Side-chain replacements in an antibody against ribosomal protein uL29

The antibody covers a helical surface of uL29, a protein of the bacterial large ribosomal subunit, where charged side chains lie among hydrophobic ones. All structures and outcomes here are computed, and no experiment backs them. Numbering is sequential along each chain.

Target: MKAKELIELTTAEIEQKLAQYKEELFNLRFQSATGQLENPARLRQVRKDIARCKTVLRERELGIERRKQG

Starting antibody Fv, the first lead: VH: QVQLQESGPGLVKPSETLSLTCTVSGYSISSDSNWGWIRQPPGKGLEWIGSIQNTRLTNYNPSLKTRVTISVDTSKNQFSLKLSSVTAADTAVYYCARLLGSYSYVRPGDDDDIDIWGQGTMVTVSS VL: QSALTQPPSASGSPGQSVTISCTGTSSDDVDPDTISWYQQHPGKAPKLMIYEVSNRPSGVPDRFSGSKSGNTASLTVSGLQAEDEADYYCSSETLFGKWVFGGGTKLTVL

Predicted structure:
């Protein structure tokens, strides 16, 4: 999910997506550890999505400009 | 408050298995966390040995992988390290820790998200 | 395969600022966004000073700060005090759930 799509979500929606991405990453890591991983590139993409979510959440925690300042 | 305490023999003979246990209090080991073992030879740096996430996913330092087993006993709220075929090079202070993972989820209101380390235990490999 | 590279030593006088670098290679799974910094005094367990590049746990003085540029993370200690003399380690969680520690930097306060 792109950063501009995330800034339109509520904090609660972003936290929900973050939890979903972290669960996906755990499952992909488990698949890698058991030799069942078919798409290693998805691991890198999920890492990027987690980082985007964390960045937006931190900006809101610190009071930095959000979607309403566009 | 969350506390971690290492226990086990401080002296191990060469070629035998080093066995340590970390007892966790104030926090359930079954929660989404990374439970790790780190060692430090005298006068040297920190070396991650391995960890277990969510009691299921183990990862090991590749340089130690063939000799290391990390396991969990949820009924005792403990996780353990076994390092086989030890030599003098395995002499170190051994720490257990709850490692802050950038990709693990800790539910709001359960615990702080920061590291918790044990005080460390010295293990000497000597005849 | 790749490690985090730190200078083996750093020094500064009381009141000065010192920056310690931590560099991973771009061919590794090391993620500079996951860099943590630990302070270790002799005979003690490491203490987390900075996590996820720039976040400071409660109780860590604000004269400790972290940043990154590309694959290099930096710990800056401003207003150096005698108790800042310690070993400092960076660490990272890799893509596959492994941890890596830098070799450590001995900080001397002159």
């Amino acid at each position: 999910m792109k950063a501009k799509e995330l800034i339109e979500l509520t904090t609660a929606e972003i936290e929900q997506k973050l939890a979903q991405y972290k669960e996906e990453l755990f499952n992909l890591r488990f698949q890698s550890a058991t030799g069942q991983l078919e798409n290693p590139a998805r691991l890198r993409q999920v890492r990027k999505d987690i980082a985007r979510c964390k960045t937006v959440l931190r900006e809101r925690e610190l009071g930095i400009e959000r979607r309403k300042q566009g | 408050q969350v506390q971690l305490q290492e226990s086990g023999p401080g002296l191990v003979k060469p070629s035998e298995t080093l066995s340590l246990t970390c007892t966790v209090s104030g926090y359930s080991i079954s929660s989404d966390s990374n439970w790790g073992w780190i060692r430090q030879p005298p006068g040297k740096g920190l070396e991650w040995i391995g960890s277990i996430q969510n009691t299921r996913l183990t990862n090991y330092n590749p340089s130690l992988k063939t000799r290391v087993t990390i396991s969990v006993d949820t009924s005792k709220n403990q996780f353990s390290l076994k390092l086989s075929s030890v030599t003098a090079a395995d002499t170190a202070v051994y720490y257990c820790a709850r490692l802050l993972g950038s990709y693990s989820y800790v539910r709001p209101g359960d615990d702080d998200d920061i590291d918790i380390w044990g005080q460390g235990t010295m293990v000497t490999v000597s005849s | 395969q790749s490690a985090l590279t730190q200078p083996p030593s750093a020094s500064g006088s009381p009141g000065q600022s010192v920056t310690i670098s931590c560099t991973g290679t771009s061919s590794d799974d090391v993620d500079p966004d996951t860099i943590s910094w630990y302070q270790q005094h002799p005979g003690k367990a490491p203490k987390l000073m900075i996590y996820e590049v720039s976040n400071r746990p409660s109780g860590v003085p604000d004269r400790f700060s972290g940043s990154k540029s590309g694959n290099t993370a930096s710990l800056t200690v401003s207003g150096l005090q005698a108790e800042d003399e310690a070993d400092y380690y960076c660490s990272s969680e890799t893509l596959f759930g492994k941890w890596v520690f830098g070799g450590g930097t001995k900080l001397t306060v002159l």

1. Q: Heavy-chain serine 102 to phenylalanine comes with light-chain asparagine 55 to tyrosine. The serine's backbone hydrogen-bonds to target Lys54, the asparagine to target Arg58. Would this variant bind more weakly or strongly than the current lead? A: More strongly, by prediction, and it becomes the lead. Both bonds persist, while the rings add packing: Phe102 on target Arg47, Ile50 and Ala51, Tyr55 on Arg58. That probably helps, as may a new salt bridge from heavy-chain Asp32 to target Lys22.

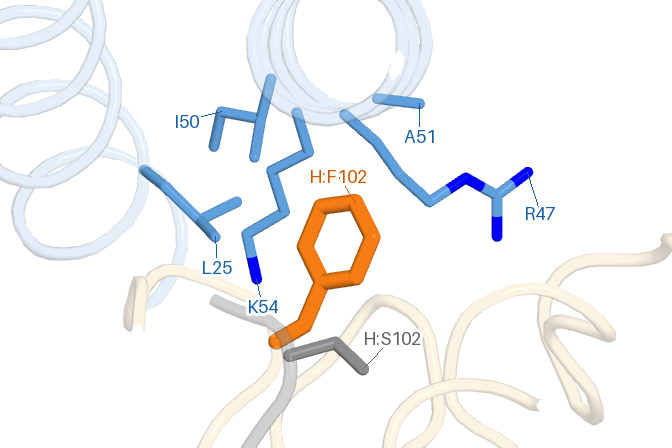
Heavy-chain serine 102 (gray) to phenylalanine (orange), with target Leu25, Arg47, Ile50, Ala51 and Lys54 (blue). Dashes in these pictures mark polar contacts in a single prediction; some don't hold up in repeat predictions, and the text doesn't count them.

2. Q: Is predicted binding lower or higher after heavy-chain aspartate 32 to glutamine, replacing the salt-bridge partner of target Lys22? A: Lower, so the lead stays. Neutral glutamine finds no lasting contact, suggesting that the charge pair matters.

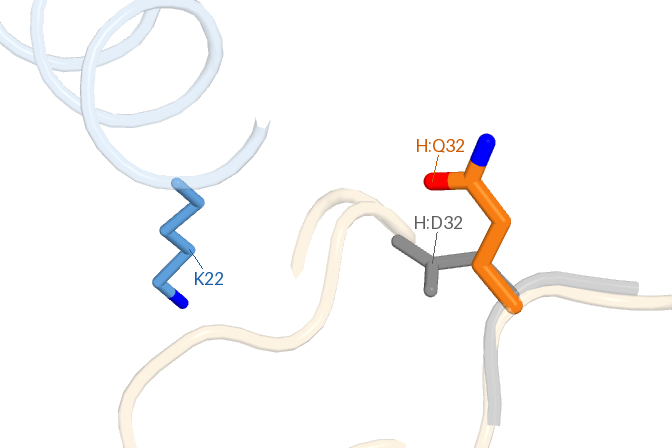
Heavy-chain aspartate 32 to glutamine, with target Lys22.

3. Q: Heavy-chain tyrosine 103 to tryptophan accompanies light-chain phenylalanine 96 to glutamate. The tyrosine rests on target Lys22, the phenylalanine on target Ser32 and Leu43. Is this a stronger or weaker predicted binder? A: Far weaker, and it is dropped. Trp103 shifts to target Leu25 and Arg29; Glu96 hydrogen-bonds to Ser32 but leaves Leu43. The bulkier ring or the charge near a hydrophobic patch could be responsible.

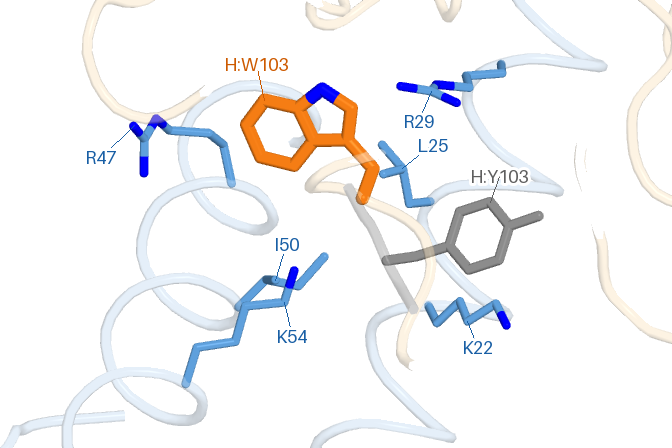
Heavy-chain tyrosine 103 to tryptophan, with target Lys22, Leu25 and Arg29.

4. Q: Heavy-chain threonine 58 to alanine, at a position without stable contact, joins light-chain phenylalanine 96 to leucine, beside target Ser32 and Leu43. Would binding weaken or strengthen? A: It is predicted to strengthen, giving a new lead. Ala58 makes no lasting contact and Leu96 only grazes the target, so the benefit may be indirect: heavy-chain Gln53 now hydrogen-bonds to target Arg29, and heavy-chain Tyr103 reaches target Leu25.

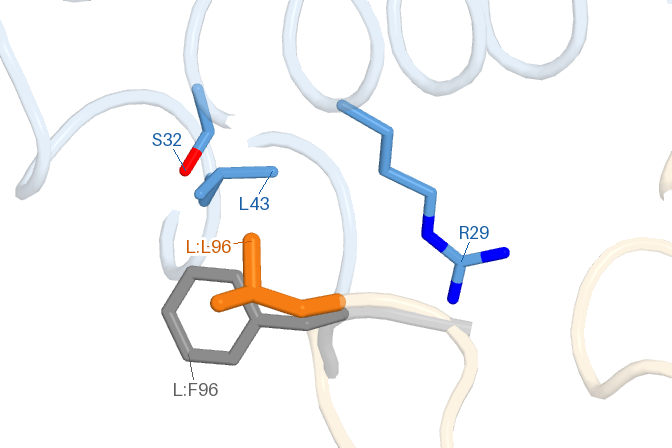
Light-chain phenylalanine 96 to leucine, with target Arg29, Ser32 and Leu43.

5. Q: Heavy-chain Leu57 lies against target Phe26, Arg29 and Phe30. Heavy-chain Tyr105 covers target Lys54, Leu57, Arg58 and Glu61, hydrogen-bonding to the last. Is modelled binding lower or higher after leucine 57 to valine and tyrosine 105 to phenylalanine? A: Much lower; neither is kept. Val57 retains its partners, but Phe105 moves to target Lys22 and Glu23. The missing hydroxyl may have anchored the loop, though valine could share the blame.

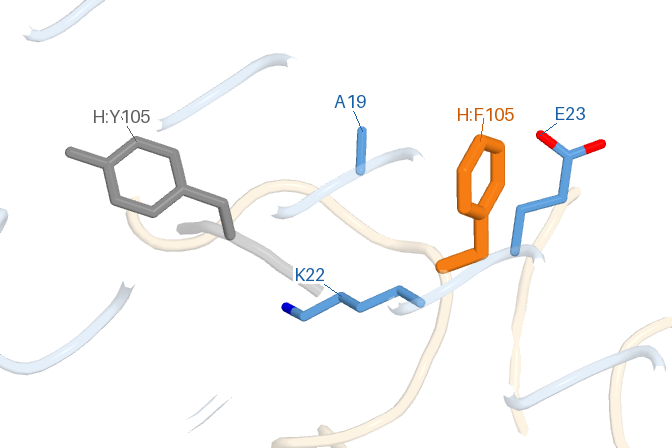
Heavy-chain tyrosine 105 to phenylalanine, old binder superimposed on the new pose, with target Ala19, Lys22 and Glu23.

6. Q: Heavy-chain asparagine 54 to leucine and arginine 56 to tyrosine replace two neighbours of target Phe26. Is the variant a stronger or weaker predicted binder? A: Neither; it is about level, and the lead stands. Leu54 stays on Phe26 and Tyr56 meets target Phe30, apparently trading one contact for a comparable one.

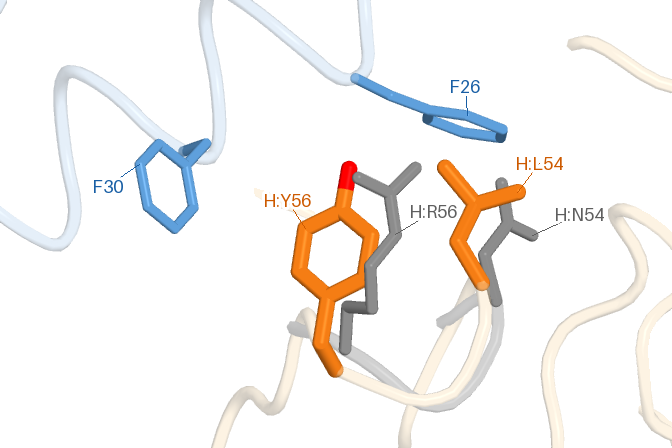
Heavy-chain asparagine 54 to leucine and arginine 56 to tyrosine, with target Phe26 and Phe30.

7. Q: Heavy-chain leucine 57 to glutamate alters the contact with target Phe26, Arg29 and Phe30, while light-chain leucine 96 to tyrosine alters a glancing one. Would the variant bind more weakly or strongly? A: Far more weakly, the prediction says, and it is discarded. Tyr96 settles on target Ser32 and Leu43, but Glu57 merely brushes Phe30. A carboxylate probably suits this aromatic patch poorly.

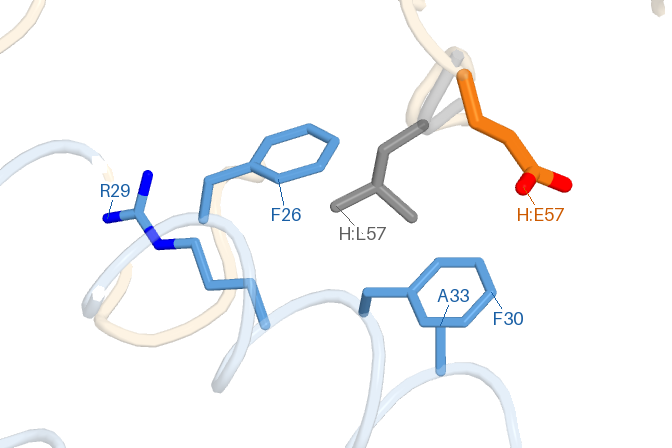
Heavy-chain leucine 57 to glutamate, with target Phe26, Arg29, Phe30 and Ala33.

8. Q: Heavy-chain Gln53 touches target Phe26 and hydrogen-bonds to target Arg29; heavy-chain Arg107 forms salt bridges with target Glu15 and Glu61. Is computed binding lower or higher after glutamine 53 to tyrosine and arginine 107 to tyrosine? A: Essentially the same, so the lead holds. Tyr53 keeps only Phe26, while Tyr107 packs against Glu15 and hydrogen-bonds to it, perhaps offsetting the lost bonds.

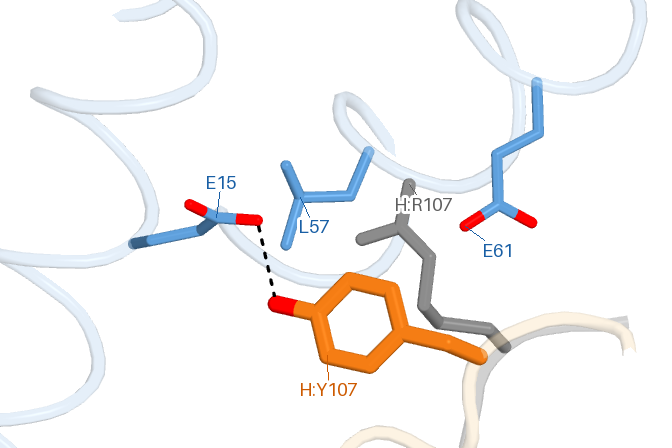
Heavy-chain arginine 107 to tyrosine, with target Glu15, Leu57 and Glu61.

9. Q: Heavy-chain tyrosine 105 to tryptophan enlarges the ring spanning target Lys54, Leu57, Arg58 and Glu61. Is this a stronger or weaker predicted binder? A: Weaker, and it is set aside. Tryptophan gains target Leu18 but loses Glu61, again suggesting a role for tyrosine's hydroxyl.

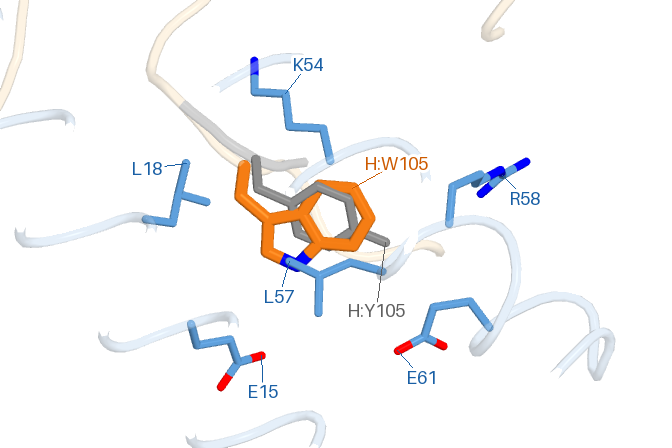
Heavy-chain tyrosine 105 to tryptophan, with target Leu18, Lys54, Leu57, Arg58 and Glu61.

10. Q: Would light-chain tyrosine 55 to arginine, replacing a ring lying on target Arg58, weaken or strengthen predicted binding? A: Probably neither, and tyrosine stays. Arg55 still lies on Arg58 and takes over the salt bridge to target Glu61 from heavy-chain Arg107. Repulsion between Arg55 and Arg58 may cancel any benefit.

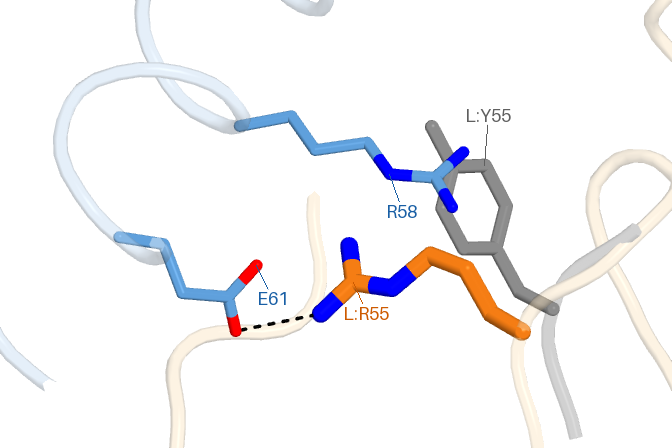
Light-chain tyrosine 55 to arginine, with target Arg58 and Glu61.

11. Q: Both heavy-chain Asn54 and Leu57 touch target Phe26, the leucine also target Arg29 and Phe30. Is predicted binding lower or higher after asparagine 54 to phenylalanine and leucine 57 to threonine? A: Lower; the lead is unchanged. Phe54 finds no stable partner and Thr57 retains only Phe30, so thinner coverage of this patch is a plausible cause.

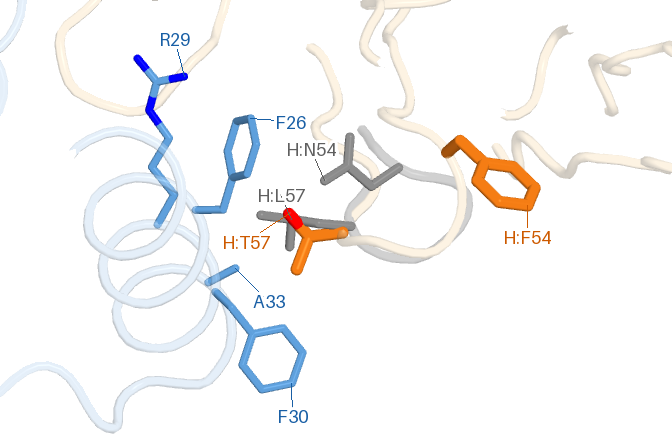
Heavy-chain asparagine 54 to phenylalanine and leucine 57 to threonine, with target Phe26, Arg29 and Phe30.

12. Q: Heavy-chain glutamine 53 to isoleucine, beside target Phe26 and Arg29, accompanies light-chain tyrosine 55 to serine, on target Arg58. Is the variant a stronger or weaker predicted binder? A: Much weaker, and it is dropped. Ile53 keeps Phe26 without the Arg29 hydrogen bond, and Ser55 scarcely reaches Arg58. Variant 8 tolerates losing that bond, which casts suspicion on the small serine.

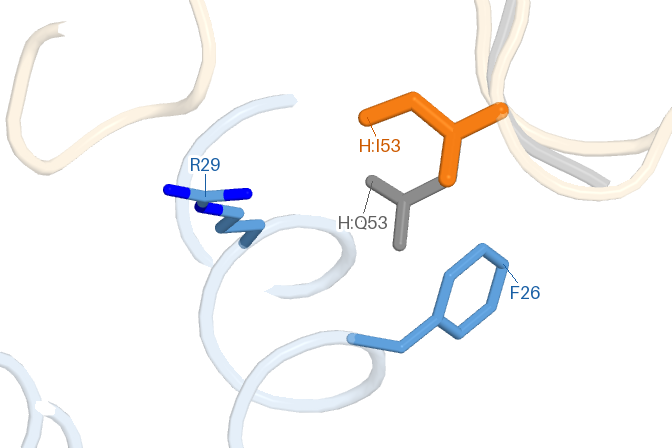
Heavy-chain glutamine 53 to isoleucine, with target Phe26 and Arg29.

13. Q: Heavy-chain Ser104 hydrogen-bonds through its backbone to target Lys54. Would serine 104 to glutamate weaken or strengthen binding? A: It is predicted to strengthen it, and becomes the lead. The backbone bond remains, and heavy-chain Pro108 reaches target Leu62, as it also does in some weaker variants. Contacts do not explain the gain; longer-range attraction to the target's positive charges is possible.

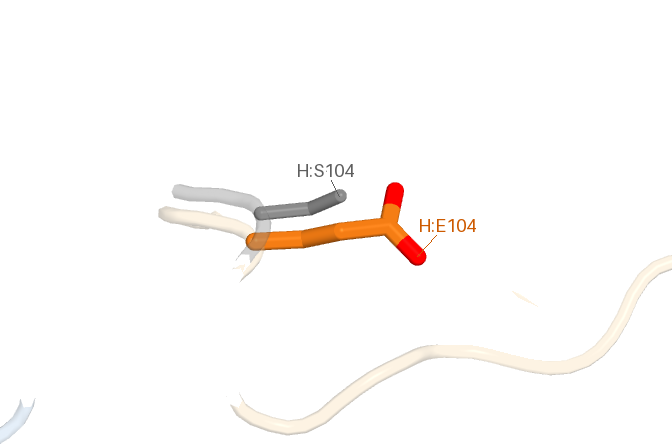
Close-up of heavy-chain serine 104 to glutamate.

14. Q: Is modelled binding lower or higher after heavy-chain arginine 56 to lysine, against target Phe26? A: Neither; it hardly changes, and arginine stays. Lysine seems to offer Phe26 a similar long, positively charged side chain.

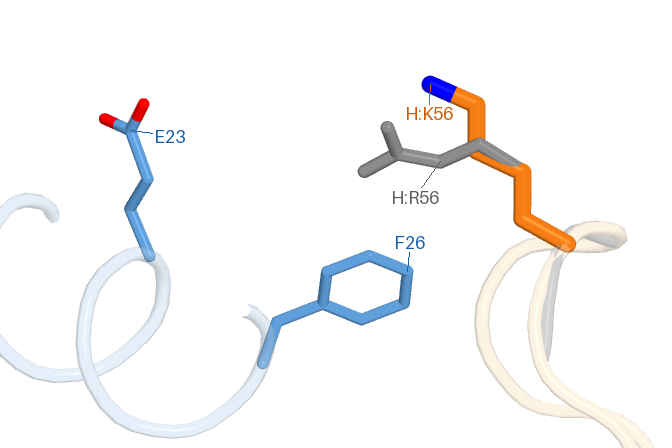
Heavy-chain arginine 56 to lysine, with target Glu23 and Phe26.

15. Q: Heavy-chain phenylalanine 102 to valine comes with light-chain leucine 96 to proline. The ring rests on target Leu25 and Arg47, with a backbone bond to Lys54; the leucine grazes target Arg29, Ser32 and Leu43. Is this a stronger or weaker predicted binder? A: Far weaker, and it is discarded. No reliable pose emerges, so lost ring packing and a proline-distorted loop are only guesses.

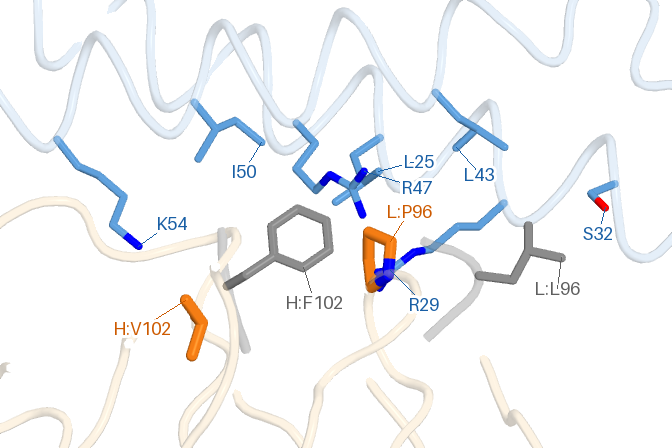
Heavy-chain phenylalanine 102 to valine and light-chain leucine 96 to proline, superimposed on the earlier pose, with target Leu25, Arg29, Leu43 and Arg47.

16. Q: Heavy-chain aspartate 32 to proline, opposite target Lys22, joins light-chain leucine 95 to phenylalanine, on target Leu43, Arg44 and Arg47. Would predicted binding weaken or strengthen? A: It weakens, and the lead stands. Pro32 loses the salt bridge, echoing variant 2, while Phe95 keeps its backbone bond to target Arg29 but leaves Leu43. Either loss could contribute.

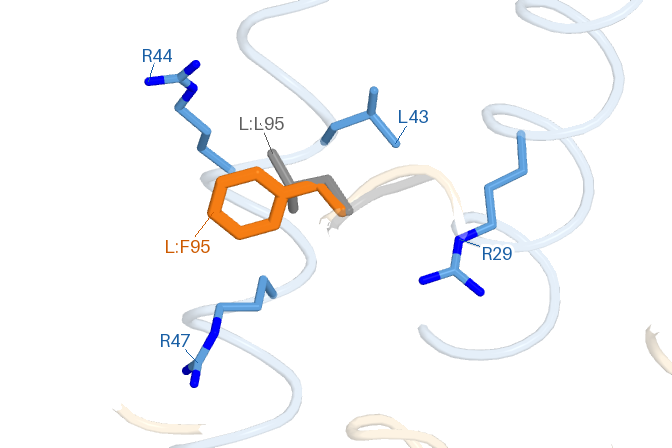
Light-chain leucine 95 to phenylalanine, with target Arg29, Leu43, Arg44 and Arg47.

The best design is variant 13, carrying heavy-chain Ala58, Phe102 and Glu104 and light-chain Tyr55 and Leu96. Its interface is confidently modelled, and it is predicted to bind far better than the start.

Final antibody: VH: QVQLQESGPGLVKPSETLSLTCTVSGYSISSDSNWGWIRQPPGKGLEWIGSIQNTRLANYNPSLKTRVTISVDTSKNQFSLKLSSVTAADTAVYYCARLLGFYEYVRPGDDDDIDIWGQGTMVTVSS VL: QSALTQPPSASGSPGQSVTISCTGTSSDDVDPDTISWYQQHPGKAPKLMIYEVSYRPSGVPDRFSGSKSGNTASLTVSGLQAEDEADYYCSSETLLGKWVFGGGTKLTVL

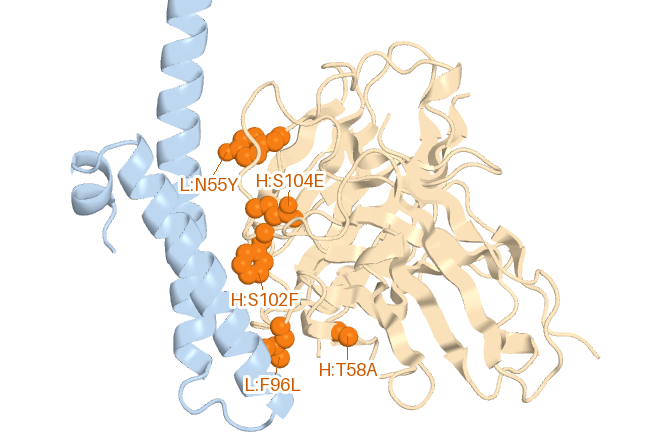
The final complex, target pale blue and antibody pale orange, with side chains changed from the start as orange spheres.

The predictions favor acidic side chains facing this target's positive charges. Heavy-chain Asp32 pairs with target Lys22, and light-chain Asp28, Asp31, Glu52 and Glu93, none varied here, pair with target Arg44, Arg47, Lys54 and Arg29 respectively. Glutamate also suits heavy-chain position 104.

For packing, they favor heavy-chain Leu57 on target Phe26 and Phe30, heavy-chain Phe102 and Tyr103 around target Leu25, and heavy-chain Tyr105 reaching target Glu61 with its hydroxyl. Light-chain position 55 suits a large side chain over target Arg58, and light-chain 95 and 96 suit leucine. Heavy-chain position 56 is tolerant.

The clearest things to avoid are losing the charge at heavy-chain 32 and placing tryptophan at heavy-chain 105. Smaller or polar side chains at heavy-chain 57, valine at heavy-chain 102, serine at light-chain 55, and glutamate or proline at light-chain 96 also look unfavorable, though each appears only alongside another replacement.